# Design review: a nanobody against Treponema FliJ

The starting design is a nanobody (VHH) with no reliably predicted position on its target, the flagellar protein FliJ from Treponema. All structures and binding effects described here come from computation, and none has been measured in a laboratory.

Target sequence: MKRFSFNLQKLLQLREFEEKNAKTALAAAVSEAERIKNELKSVALERVRVNKTRNENVDTLFLITLEHYVNRLDVRKEELLENLAEAELLIEQRRAVFAAAMQKRSVLDKLKEKQYAAWRKENAKAEESALEDAFRKN

Starting nanobody: ELQLVESGGGLVQAGGSLTVSCAASGFTFSFYAMGWSRQAPGKERELVAYISATGDTNYEDTVKGRFTISRDNAKNTLYLQMNSLKPEDTAMYYCARVFLRLKRPGYWGQGTQVTVSG

Predicted starting complex, target first:
């Protein structure tokens, strides 16, 4: 009984490798977006802490210092929002690359399934013919 | 510890060519827009070129057709190829992370000097 052999197996392996790489690249971009969101939360919490400190203090020089710090926090927030927008665009690009890679691999998977089904049919037919020959011997 | 280290500057004759480069570390270089700014003596720093994370480029009008920005994400390196150099291109050149919606650099290195003699 002959083993099934897919004539495009090496191309399928290349498509699987490309799909895995695209998936990993997408996951990295998603992880960076999550990191940025967490840093935005940290900036927001620091902003709240500063407001509490401001309300508890009447020293003019100290309040001027806090206002400079608040401005730095606001600038940092704007930078993080821009970084997040960039990361989200990269996620969409990498999602498209992954979808295309998955489709290319899927085409070869379906072809392999079709060839395997044809091979199984031929193998079952050959086994049936061998059994018929065995019964004719009396 | 984000670091941007420029190199490749020098003295060049008008009409000549020079490539400056920038080694980046301390962040995921491939995810962010990068650019080149320059500051001539007595002038404010200006953004001359940038390249997005996806490879889209933009150039200041005075350098269009003469300068080419590129990136090598595998080497975490940004490049600026400068051709047909003019004395007015003389400046300190800075590598920067660029915030595209704000169209301004956010972080930059120490710079590399480019001097174009007429």
């Amino acid at each position: 009984m002959k083993r099934f052999s897919f004539n495009l197996q090496k191309l399928l392996q290349l498509r699987e490798f490309e799909e895995k790489n695209a998936k990993t690249a997408l996951a990295a971009a998603v992880s960076e977006a999550e990191r940025i969101k967490n840093e935005l939360k940290s900036v927001a919490l620091e902003r709240v802490r500063v407001n509490k400190t401001r309300n508890e203090n009447v020293d003019t020089l100290f309040l001027i210092t806090l206002e400079h710090y608040v401005n730095r926090l606001d600038v940092r927030k704007e930078e993080l929002l821009e970084n997040l927008a960039e990361a989200e665009l990269l996620i969409e690009q990498r999602r498209a690359v992954f979808a295309a890679a998955m489709q290319k691999r899927s085409v070869l998977d379906k072809l392999k399934e079709k060839q395997y089904a044809a091979w199984r049919k031929e193998n079952a037919k050959a086994e049936e013919s061998a059994l018929e020959d065995a019964f004719r011997k009396n | 510890e984000l670091q941007l280290v420029e190199s490749g500057g020098g003295l060049v004759q008008a009409g000549g060519s020079l490539t400056v480069s920038c080694a980046a570390s301390g962040f995921t270089f491939s995810f962010y827009a990068m650019g080149w700014s320059r500051q001539a003596p007595g002038k404010e720093r200006e953004l001359v070129a940038y390249i997005s994370a996806t490879g889209d480029t933009n150039y200041e009008d005075t350098v269009k057709g003469r300068f080419t920005i590129s990136r090598d994400n595998a080497k975490n390196t940004l490049y600026l190829q400068m051709n047909s150099l003019k004395p007015e291109d003389t400046a300190m050149y800075y590598c920067a992370r660029v915030f595209l919606r704000l169209k301004r650099p956010g972080y930059w290195g120490q710079g590399t000097q480019v001097t174009v003699s007429g």

Residues are numbered sequentially along each chain, not by an antibody scheme. Each step makes one or two swaps in the parent sequence, meaning the best binder so far, and is compared with it. CDR1, CDR2 and CDR3 are the nanobody's binding loops.

## 1. Phe99Asn

Phe99Asn is predicted to lower this binder's affinity. The swap trades an aromatic ring in CDR3 for a small polar amide. Neither version has a dependable placement on FliJ, so contacts cannot explain the loss. The starting design remains the parent sequence.

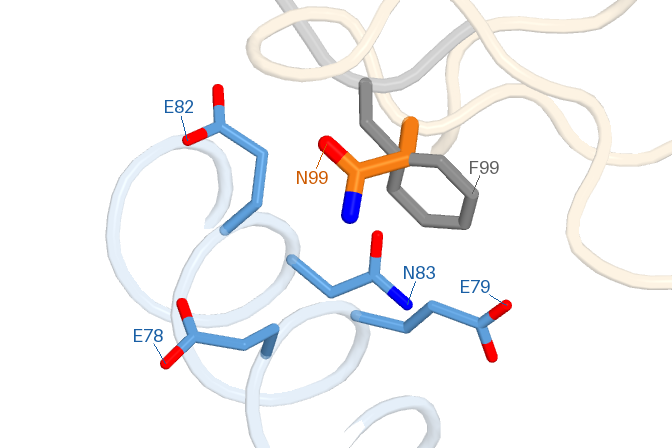
Phe99Asn is shown with the old side chain in gray, the new one in orange, and target Glu78, Glu79, Glu82 and Asn83 in blue. Only one of the repeated predictions is pictured each time, with dashes for its possible hydrogen bonds; the text follows the consensus of the predictions, so the two can differ.

## 2. Tyr32Arg and Ser52Thr

The variant with Tyr32Arg and Ser52Thr gains predicted affinity. The binder now settles on a helical, glutamate-rich surface. Its new Arg32, in CDR1, forms a salt bridge with target Glu32 and both hydrogen-bonds to and rests against target Asn83, despite the like charge of target Arg35 nearby.

Binder Thr52, in CDR2, makes no lasting contact. The long, positive arginine is therefore the likelier cause, although the swaps are not tested apart. Both are carried forward.

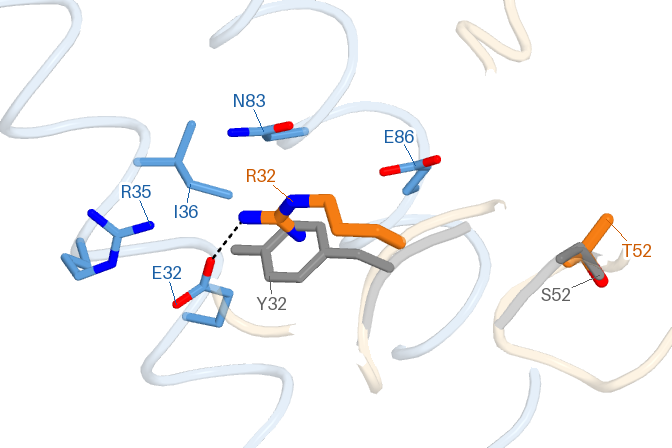
Tyr32Arg and Ser52Thr are shown with target Glu32, Arg35, Ile36, Asn83 and Glu86.

## 3. Thr28Lys and Phe99His

Thr28Lys with Phe99His likely makes a much looser binder than the parent sequence. Before the swaps, binder Thr28 in CDR1 only grazes target Glu32, while Phe99 lies against target Glu82. Afterward, the model cannot place the binder reliably. Histidine may be too polar a substitute for phenylalanine, as asparagine may be in step 1, but the lysine could also be responsible. Neither swap is kept.

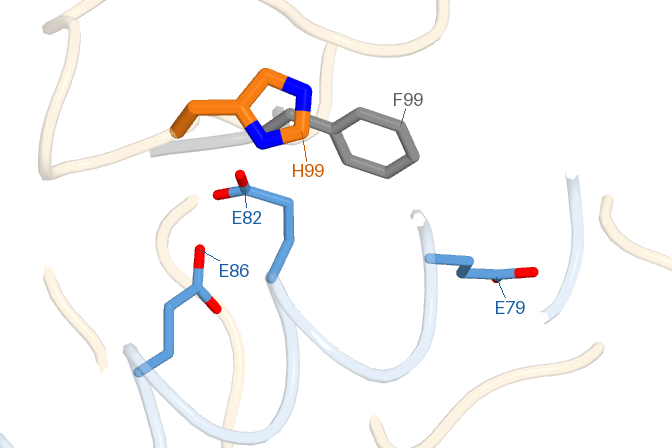
Phe99His is shown with target Glu79, Glu82 and Glu86.

## 4. Arg32Ser and Tyr107Phe

Versus the parent sequence, the variant with Arg32Ser and Tyr107Phe is probably the weaker binder by far. It has no settled position. Serine lacks the charge and reach with which binder Arg32 engages target Glu32 and Asn83. Phenylalanine lacks the hydroxyl of binder Tyr107, a CDR3 residue that hydrogen-bonds to and leans on target Glu79. Either loss could matter, and both swaps are dropped.

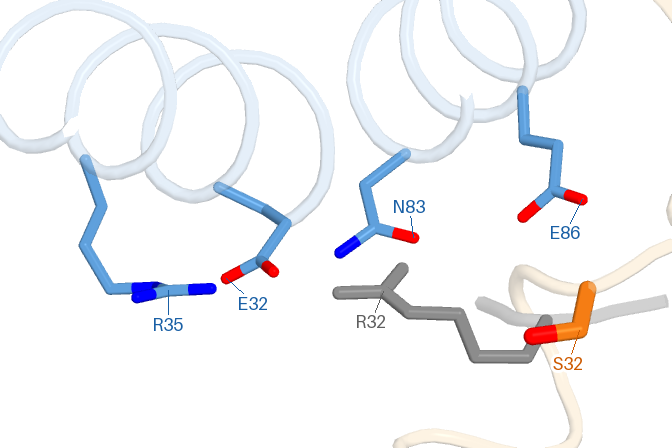
Arg32Ser is shown with target Glu32, Arg35, Asn83 and Glu86.

## 5. Arg101Leu

Arg101Leu raises the binder's computed affinity. In CDR3, Arg101 forms salt bridges with target Glu78 and Glu82 and lies along Leu81, Glu82 and Ala85. Leucine retains only the packing and a backbone hydrogen bond with Glu82.

Meanwhile, binder Thr28 gains a hydrogen bond and packing with target Glu32, and binder Arg32 shifts its hydrogen bond to the backbone of target Asn83. The local losses do not explain the improvement, which may come from better seating of CDR1. Leu101 joins the parent sequence.

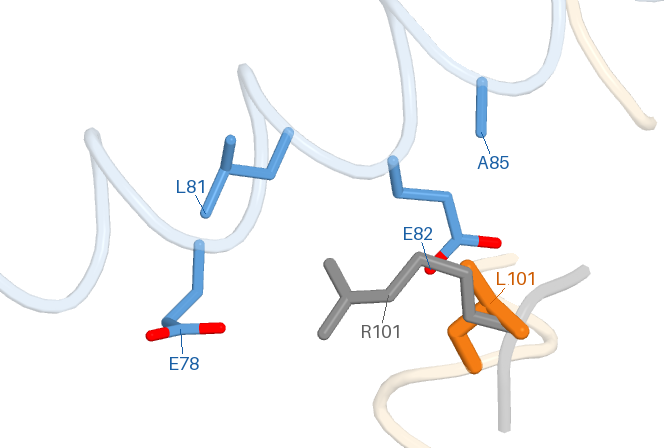
Arg101Leu is shown with target Glu78, Leu81, Glu82 and Ala85.

## 6. Phe31Tyr and Leu102Lys

The variant with Phe31Tyr and Leu102Lys keeps about the same predicted affinity. Binder Phe31, in CDR1, sits against target Ala28, Ala29, Glu32 and Leu90, and tyrosine loses touch with both alanines. In CDR3, Lys102 trades leucine's packing against target Glu78 and Glu79 for a salt bridge with Glu78, keeping the backbone hydrogen bond to Glu82.

Elsewhere, binder Arg97 gains a salt bridge with target Glu79 and binder Leu101 reaches target Leu81 and Ala85. However, target Glu32 loses its contacts with binder Thr28 and its salt bridge with Arg32. Gains in CDR3 seem to offset losses in CDR1, and the parent sequence stands.

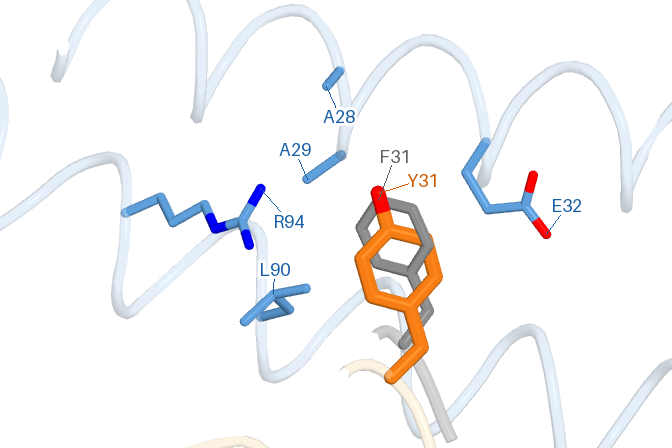
Phe31Tyr is shown with target Ala28, Ala29, Glu32, Leu90 and Arg94.

## 7. Arg97Ile

Arg97Ile likely makes the nanobody a far looser binder. In the parent sequence, this CDR3 arginine hydrogen-bonds to target Asn83 and forms a salt bridge with target Glu86. Isoleucine's nonpolar side chain can do neither, and the variant has no well-defined binding position. Because the swap is made alone, it is good evidence that Arg97 anchors the modelled interface. The arginine stays.

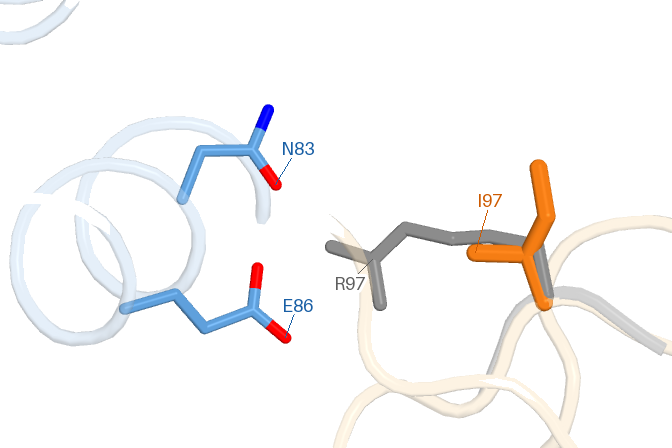
Arg97Ile, laid onto the parent sequence's pose, is shown with target Asn83 and Glu86.

## 8. Thr54Gln and Arg104Leu

Against the parent sequence, the variant with Thr54Gln and Arg104Leu is probably a much weaker binder. Binder Thr54, in CDR2, touches target Leu90 and Gln93 and has a backbone hydrogen bond with the latter. Binder Arg104, in CDR3, lies against target Glu79 and pairs with its charge. The variant cannot be placed with confidence, perhaps because glutamine fits poorly, the salt bridge is gone, or both. Neither swap is kept.

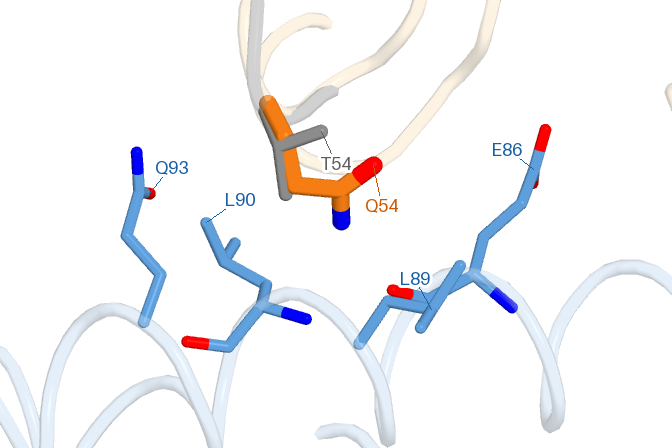
Thr54Gln, laid onto the parent sequence's pose, is shown with target Glu86, Leu89, Leu90 and Gln93.

## 9. Ala33Glu

Ala33Glu sharply lowers the binder's predicted affinity. Ala33, in CDR1, is close enough to target Glu86 to make a backbone hydrogen bond. Glutamate would put bulk and a negative charge beside that acidic side chain, which plausibly explains why the variant finds no consistent position. Alanine stays.

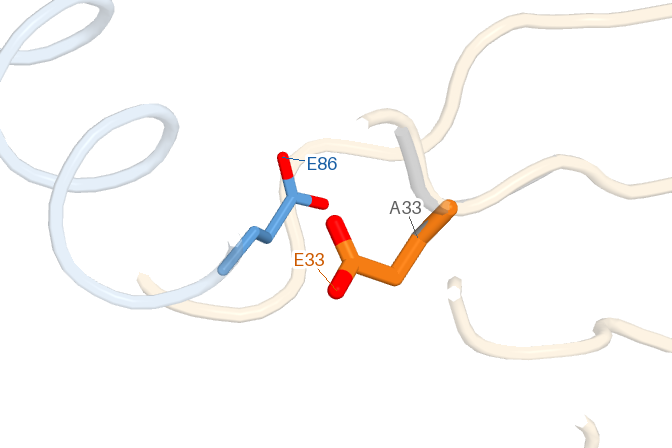
Ala33Glu, laid onto the parent sequence's pose, is shown with target Glu86.

## 10. Ser30Glu

The Ser30Glu variant gains modelled affinity. Binder Ser30, in CDR1, has no regular partner, whereas the longer glutamate forms a salt bridge with target Arg94. Binder Arg32 also regains a hydrogen bond to target Asn83. The contrast with step 9 suggests that even a mostly acidic site welcomes a negative charge where it faces a basic residue. Glu30 is carried forward.

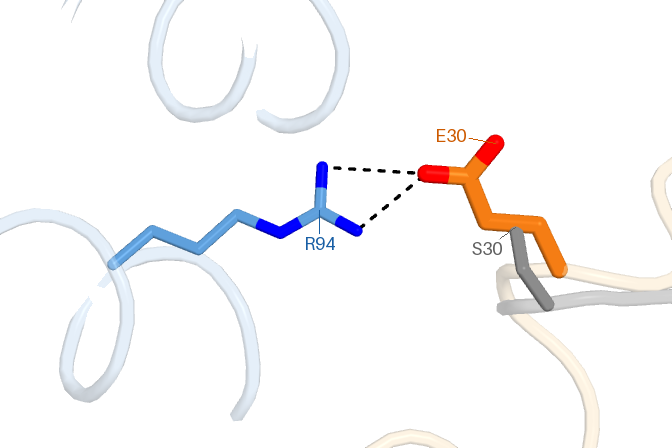
Ser30Glu is shown with target Arg94.

## 11. Leu101Arg and Pro105Val

Leu101Arg with Pro105Val likely makes a tighter binder than the parent sequence. The restored arginine keeps the packing and backbone hydrogen bond with target Glu82, adds a salt bridge to it, and touches target Ala85. Binder position 105, also in CDR3, has no persistent contact as proline or valine.

Since step 5 favors leucine over arginine, the salt bridge alone is an incomplete explanation. Replacing proline may let the loop adjust, or Glu30 may have changed the setting, but neither idea is tested separately. Both swaps enter the parent sequence.

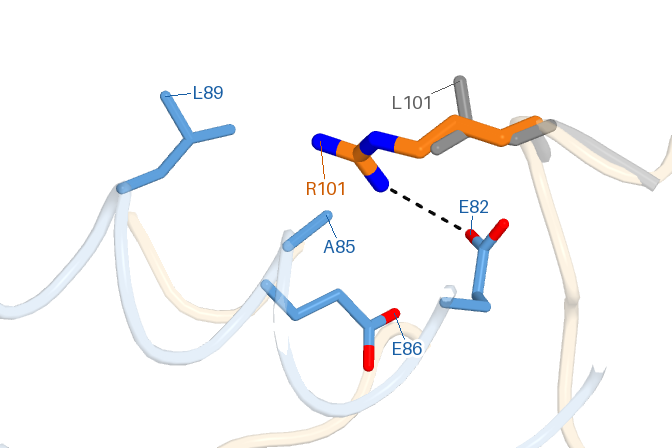
Leu101Arg is shown with target Glu82, Ala85, Glu86 and Leu89.

## 12. Phe31Met and Ala33Tyr

Versus the parent sequence, the variant with Phe31Met and Ala33Tyr is probably a far weaker binder. Methionine touches the same target residues as phenylalanine, while tyrosine presses against target Glu86 and loses alanine's backbone hydrogen bond to it. Hydrogen bonds from binder Thr28, Arg32 and Tyr107 to target Arg35, Asn83 and Glu79, respectively, also disappear. Bulk at position 33 may displace the loops, though methionine could share the blame. Both swaps are dropped.

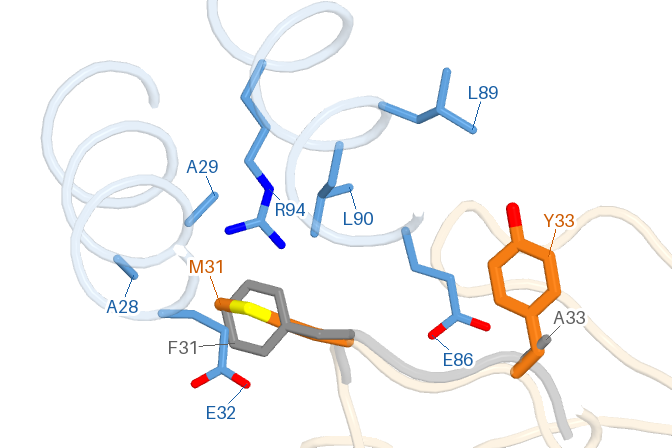
Phe31Met and Ala33Tyr are shown with target Ala28, Ala29, Glu32, Glu86 and Leu90.

## 13. Arg32Gly and Phe99Tyr

Together, Arg32Gly and Phe99Tyr greatly lower computed affinity. By now, binder Arg32 bridges target Glu32 and Glu86 as well as engaging Asn83, whereas glycine merely brushes Glu86. Binder Tyr99 rests on target Glu79 and Glu82 as phenylalanine does. Binder Thr28 loses its hydrogen bond to target Arg35, and binder Tyr107 loses hold of target Glu79. The contacts point mainly to the missing arginine, without clearing the tyrosine. The parent sequence is unchanged.

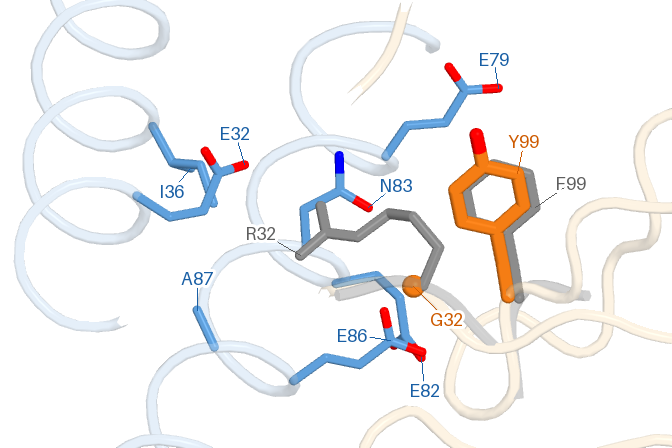
Arg32Gly and Phe99Tyr are shown with target Glu32, Glu79, Glu82, Asn83 and Glu86.

## 14. Arg32Tyr and Phe99Tyr

The variant with Arg32Tyr and Phe99Tyr loses a great deal of predicted affinity. Binder Tyr32 hydrogen-bonds to target Glu32 and Arg35 and lies against Asn83, but cannot form salt bridges. Tyr99 again preserves the old packing. Binder Arg97 loses its salt bridge with target Glu86, and binder Thr28 and Tyr107 lose hydrogen bonds to target Arg35 and Glu79, respectively.

Size and hydrogen bonding appear not to replace positive charge at position 32, although Phe99Tyr is present here and in step 13 and may contribute to both results. Neither swap is kept.

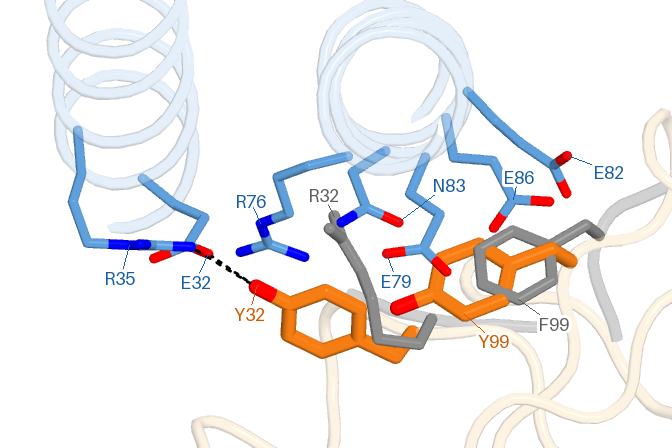
Arg32Tyr and Phe99Tyr are shown with target Glu32, Arg35, Glu79, Glu82, Asn83 and Glu86.

## 15. Phe31Asn

Phe31Asn likely makes the binder much looser than the parent sequence. The phenyl ring covers a largely nonpolar patch formed by target Ala28, Ala29 and Leu90 alongside Glu32. Small, polar asparagine is presumably a poor cover for it, and the binder no longer docks in a dependable way. Phe31 stays.

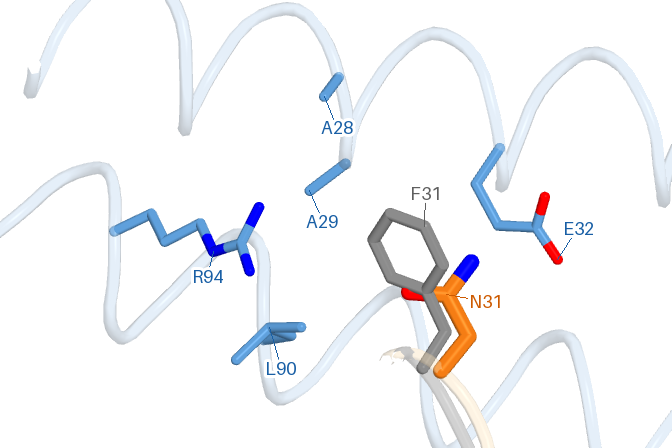
Phe31Asn, laid onto the parent sequence's pose, is shown with target Ala28, Ala29, Glu32, Leu90 and Arg94.

## 16. Thr28Pro

Compared with the parent sequence, the Thr28Pro variant is probably about as good a binder. Proline still touches target Glu32 but gives up threonine's hydrogen bonds to target Glu32 and Arg35. Binder Arg32 also loses its salt bridge with target Glu86 and its hydrogen bond to the backbone of Asn83. These bonds may add little, or proline's rigidity may compensate for them. The parent sequence keeps Thr28.

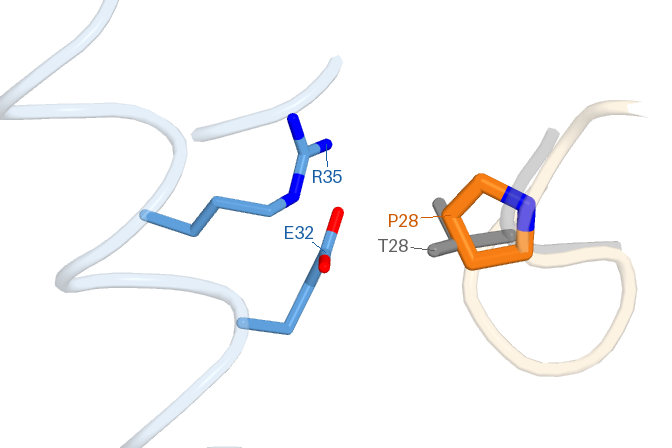
Thr28Pro is shown with target Glu32 and Arg35.

## 17. Arg97Pro and Arg101Leu

Arg97Pro with Arg101Leu is predicted to lower affinity steeply. The variant has no clear placement, and it lacks the side chains that link binder position 97 to target Asn83 and Glu86 and pair position 101 with the charge of target Glu82. Given steps 5 and 7, the proline is the stronger suspect, and it may also distort the backbone at the base of CDR3. Both swaps are dropped.

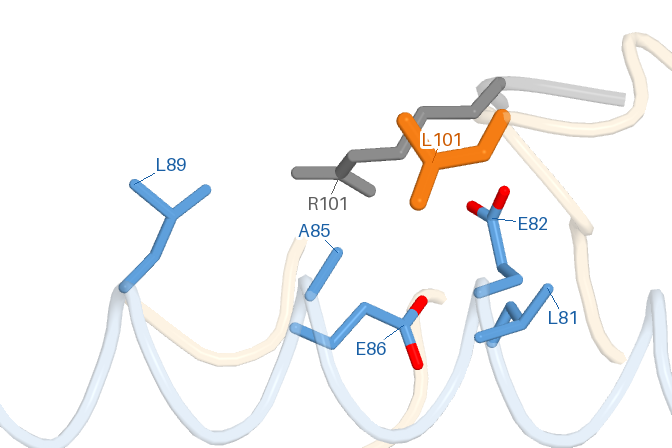
Arg101Leu, laid onto the parent sequence's pose, is shown with target Leu81, Glu82, Ala85, Glu86 and Leu89.

## 18. Phe31Val

The Phe31Val variant loses much of its modelled affinity. Valine touches target Glu32, Ala87 and Leu90 but no longer reaches Ala28 or Ala29. Binder Thr28 loses its hydrogen bond to target Arg35, and binder Arg32 loses those to target Asn83.

A new backbone hydrogen bond between binder Ala53 and target Glu86, and new packing of binder Thr54 against target Leu89, do not make up the difference. Position 31 seems to need reach as well as hydrophobicity, and phenylalanine stays.

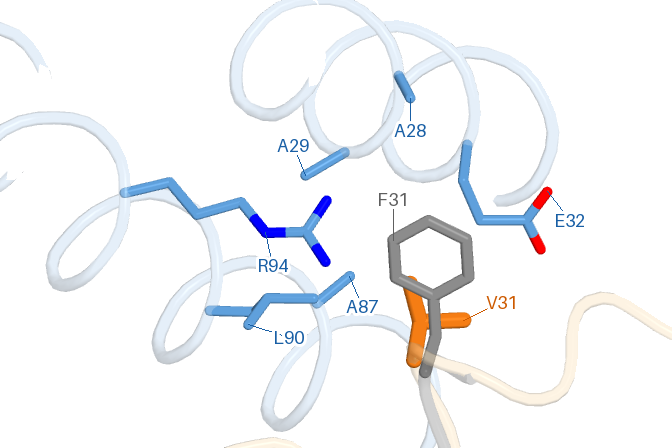
Phe31Val is shown with target Ala28, Ala29, Glu32, Ala87, Leu90 and Arg94.

## The resulting design

The best design is the one from step 11, which differs from the start by Ser30Glu, Tyr32Arg, Ser52Thr and Pro105Val. It is predicted to bind far better than the starting nanobody, and its interface is modelled with confidence.

Final sequence: ELQLVESGGGLVQAGGSLTVSCAASGFTFEFRAMGWSRQAPGKERELVAYITATGDTNYEDTVKGRFTISRDNAKNTLYLQMNSLKPEDTAMYYCARVFLRLKRVGYWGQGTQVTVSG

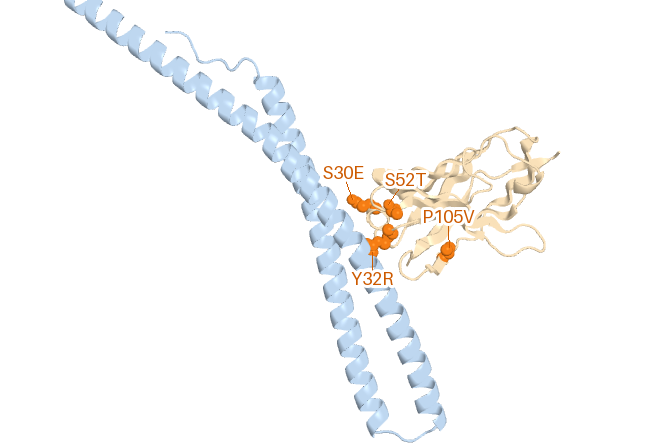
The final complex is shown with FliJ in pale blue, the nanobody in pale orange, and side chains that differ from the start as orange spheres.

## What this target wants from a binder

The predictions favor positive side chains facing FliJ's glutamates. Binder Arg97, against target Asn83 and Glu86, has the most direct support. Binder Arg32, among target Glu32, Asn83 and Glu86, also looks central: every variant that removes it fares much worse, though each carries a second swap. Binder Arg104 and Tyr107 engage target Glu79, but their separate contributions are untested.

The predictions also favor a large nonpolar ring at binder position 31, over target Ala28, Ala29 and Leu90. Tyrosine is tolerated there in one paired swap, while valine and asparagine are costly. Position 33 appears to need a small, uncharged residue beside target Glu86, and position 30 benefits from a glutamate facing target Arg94.

In CDR3, Phe99 is favored over asparagine and lies against target Glu79 and Glu82, while binder positions 100 to 102 hold Glu82 through backbone hydrogen bonds. That reliance on backbone may explain why positions 101 and 102 can accept either leucine or a basic residue, depending on context. Binder position 28 also has some latitude.

The changes to avoid, on these predictions, are removing the arginines at binder positions 32 and 97, shrinking the side chain at 31, making 99 small and polar, and putting bulk or negative charge at 33.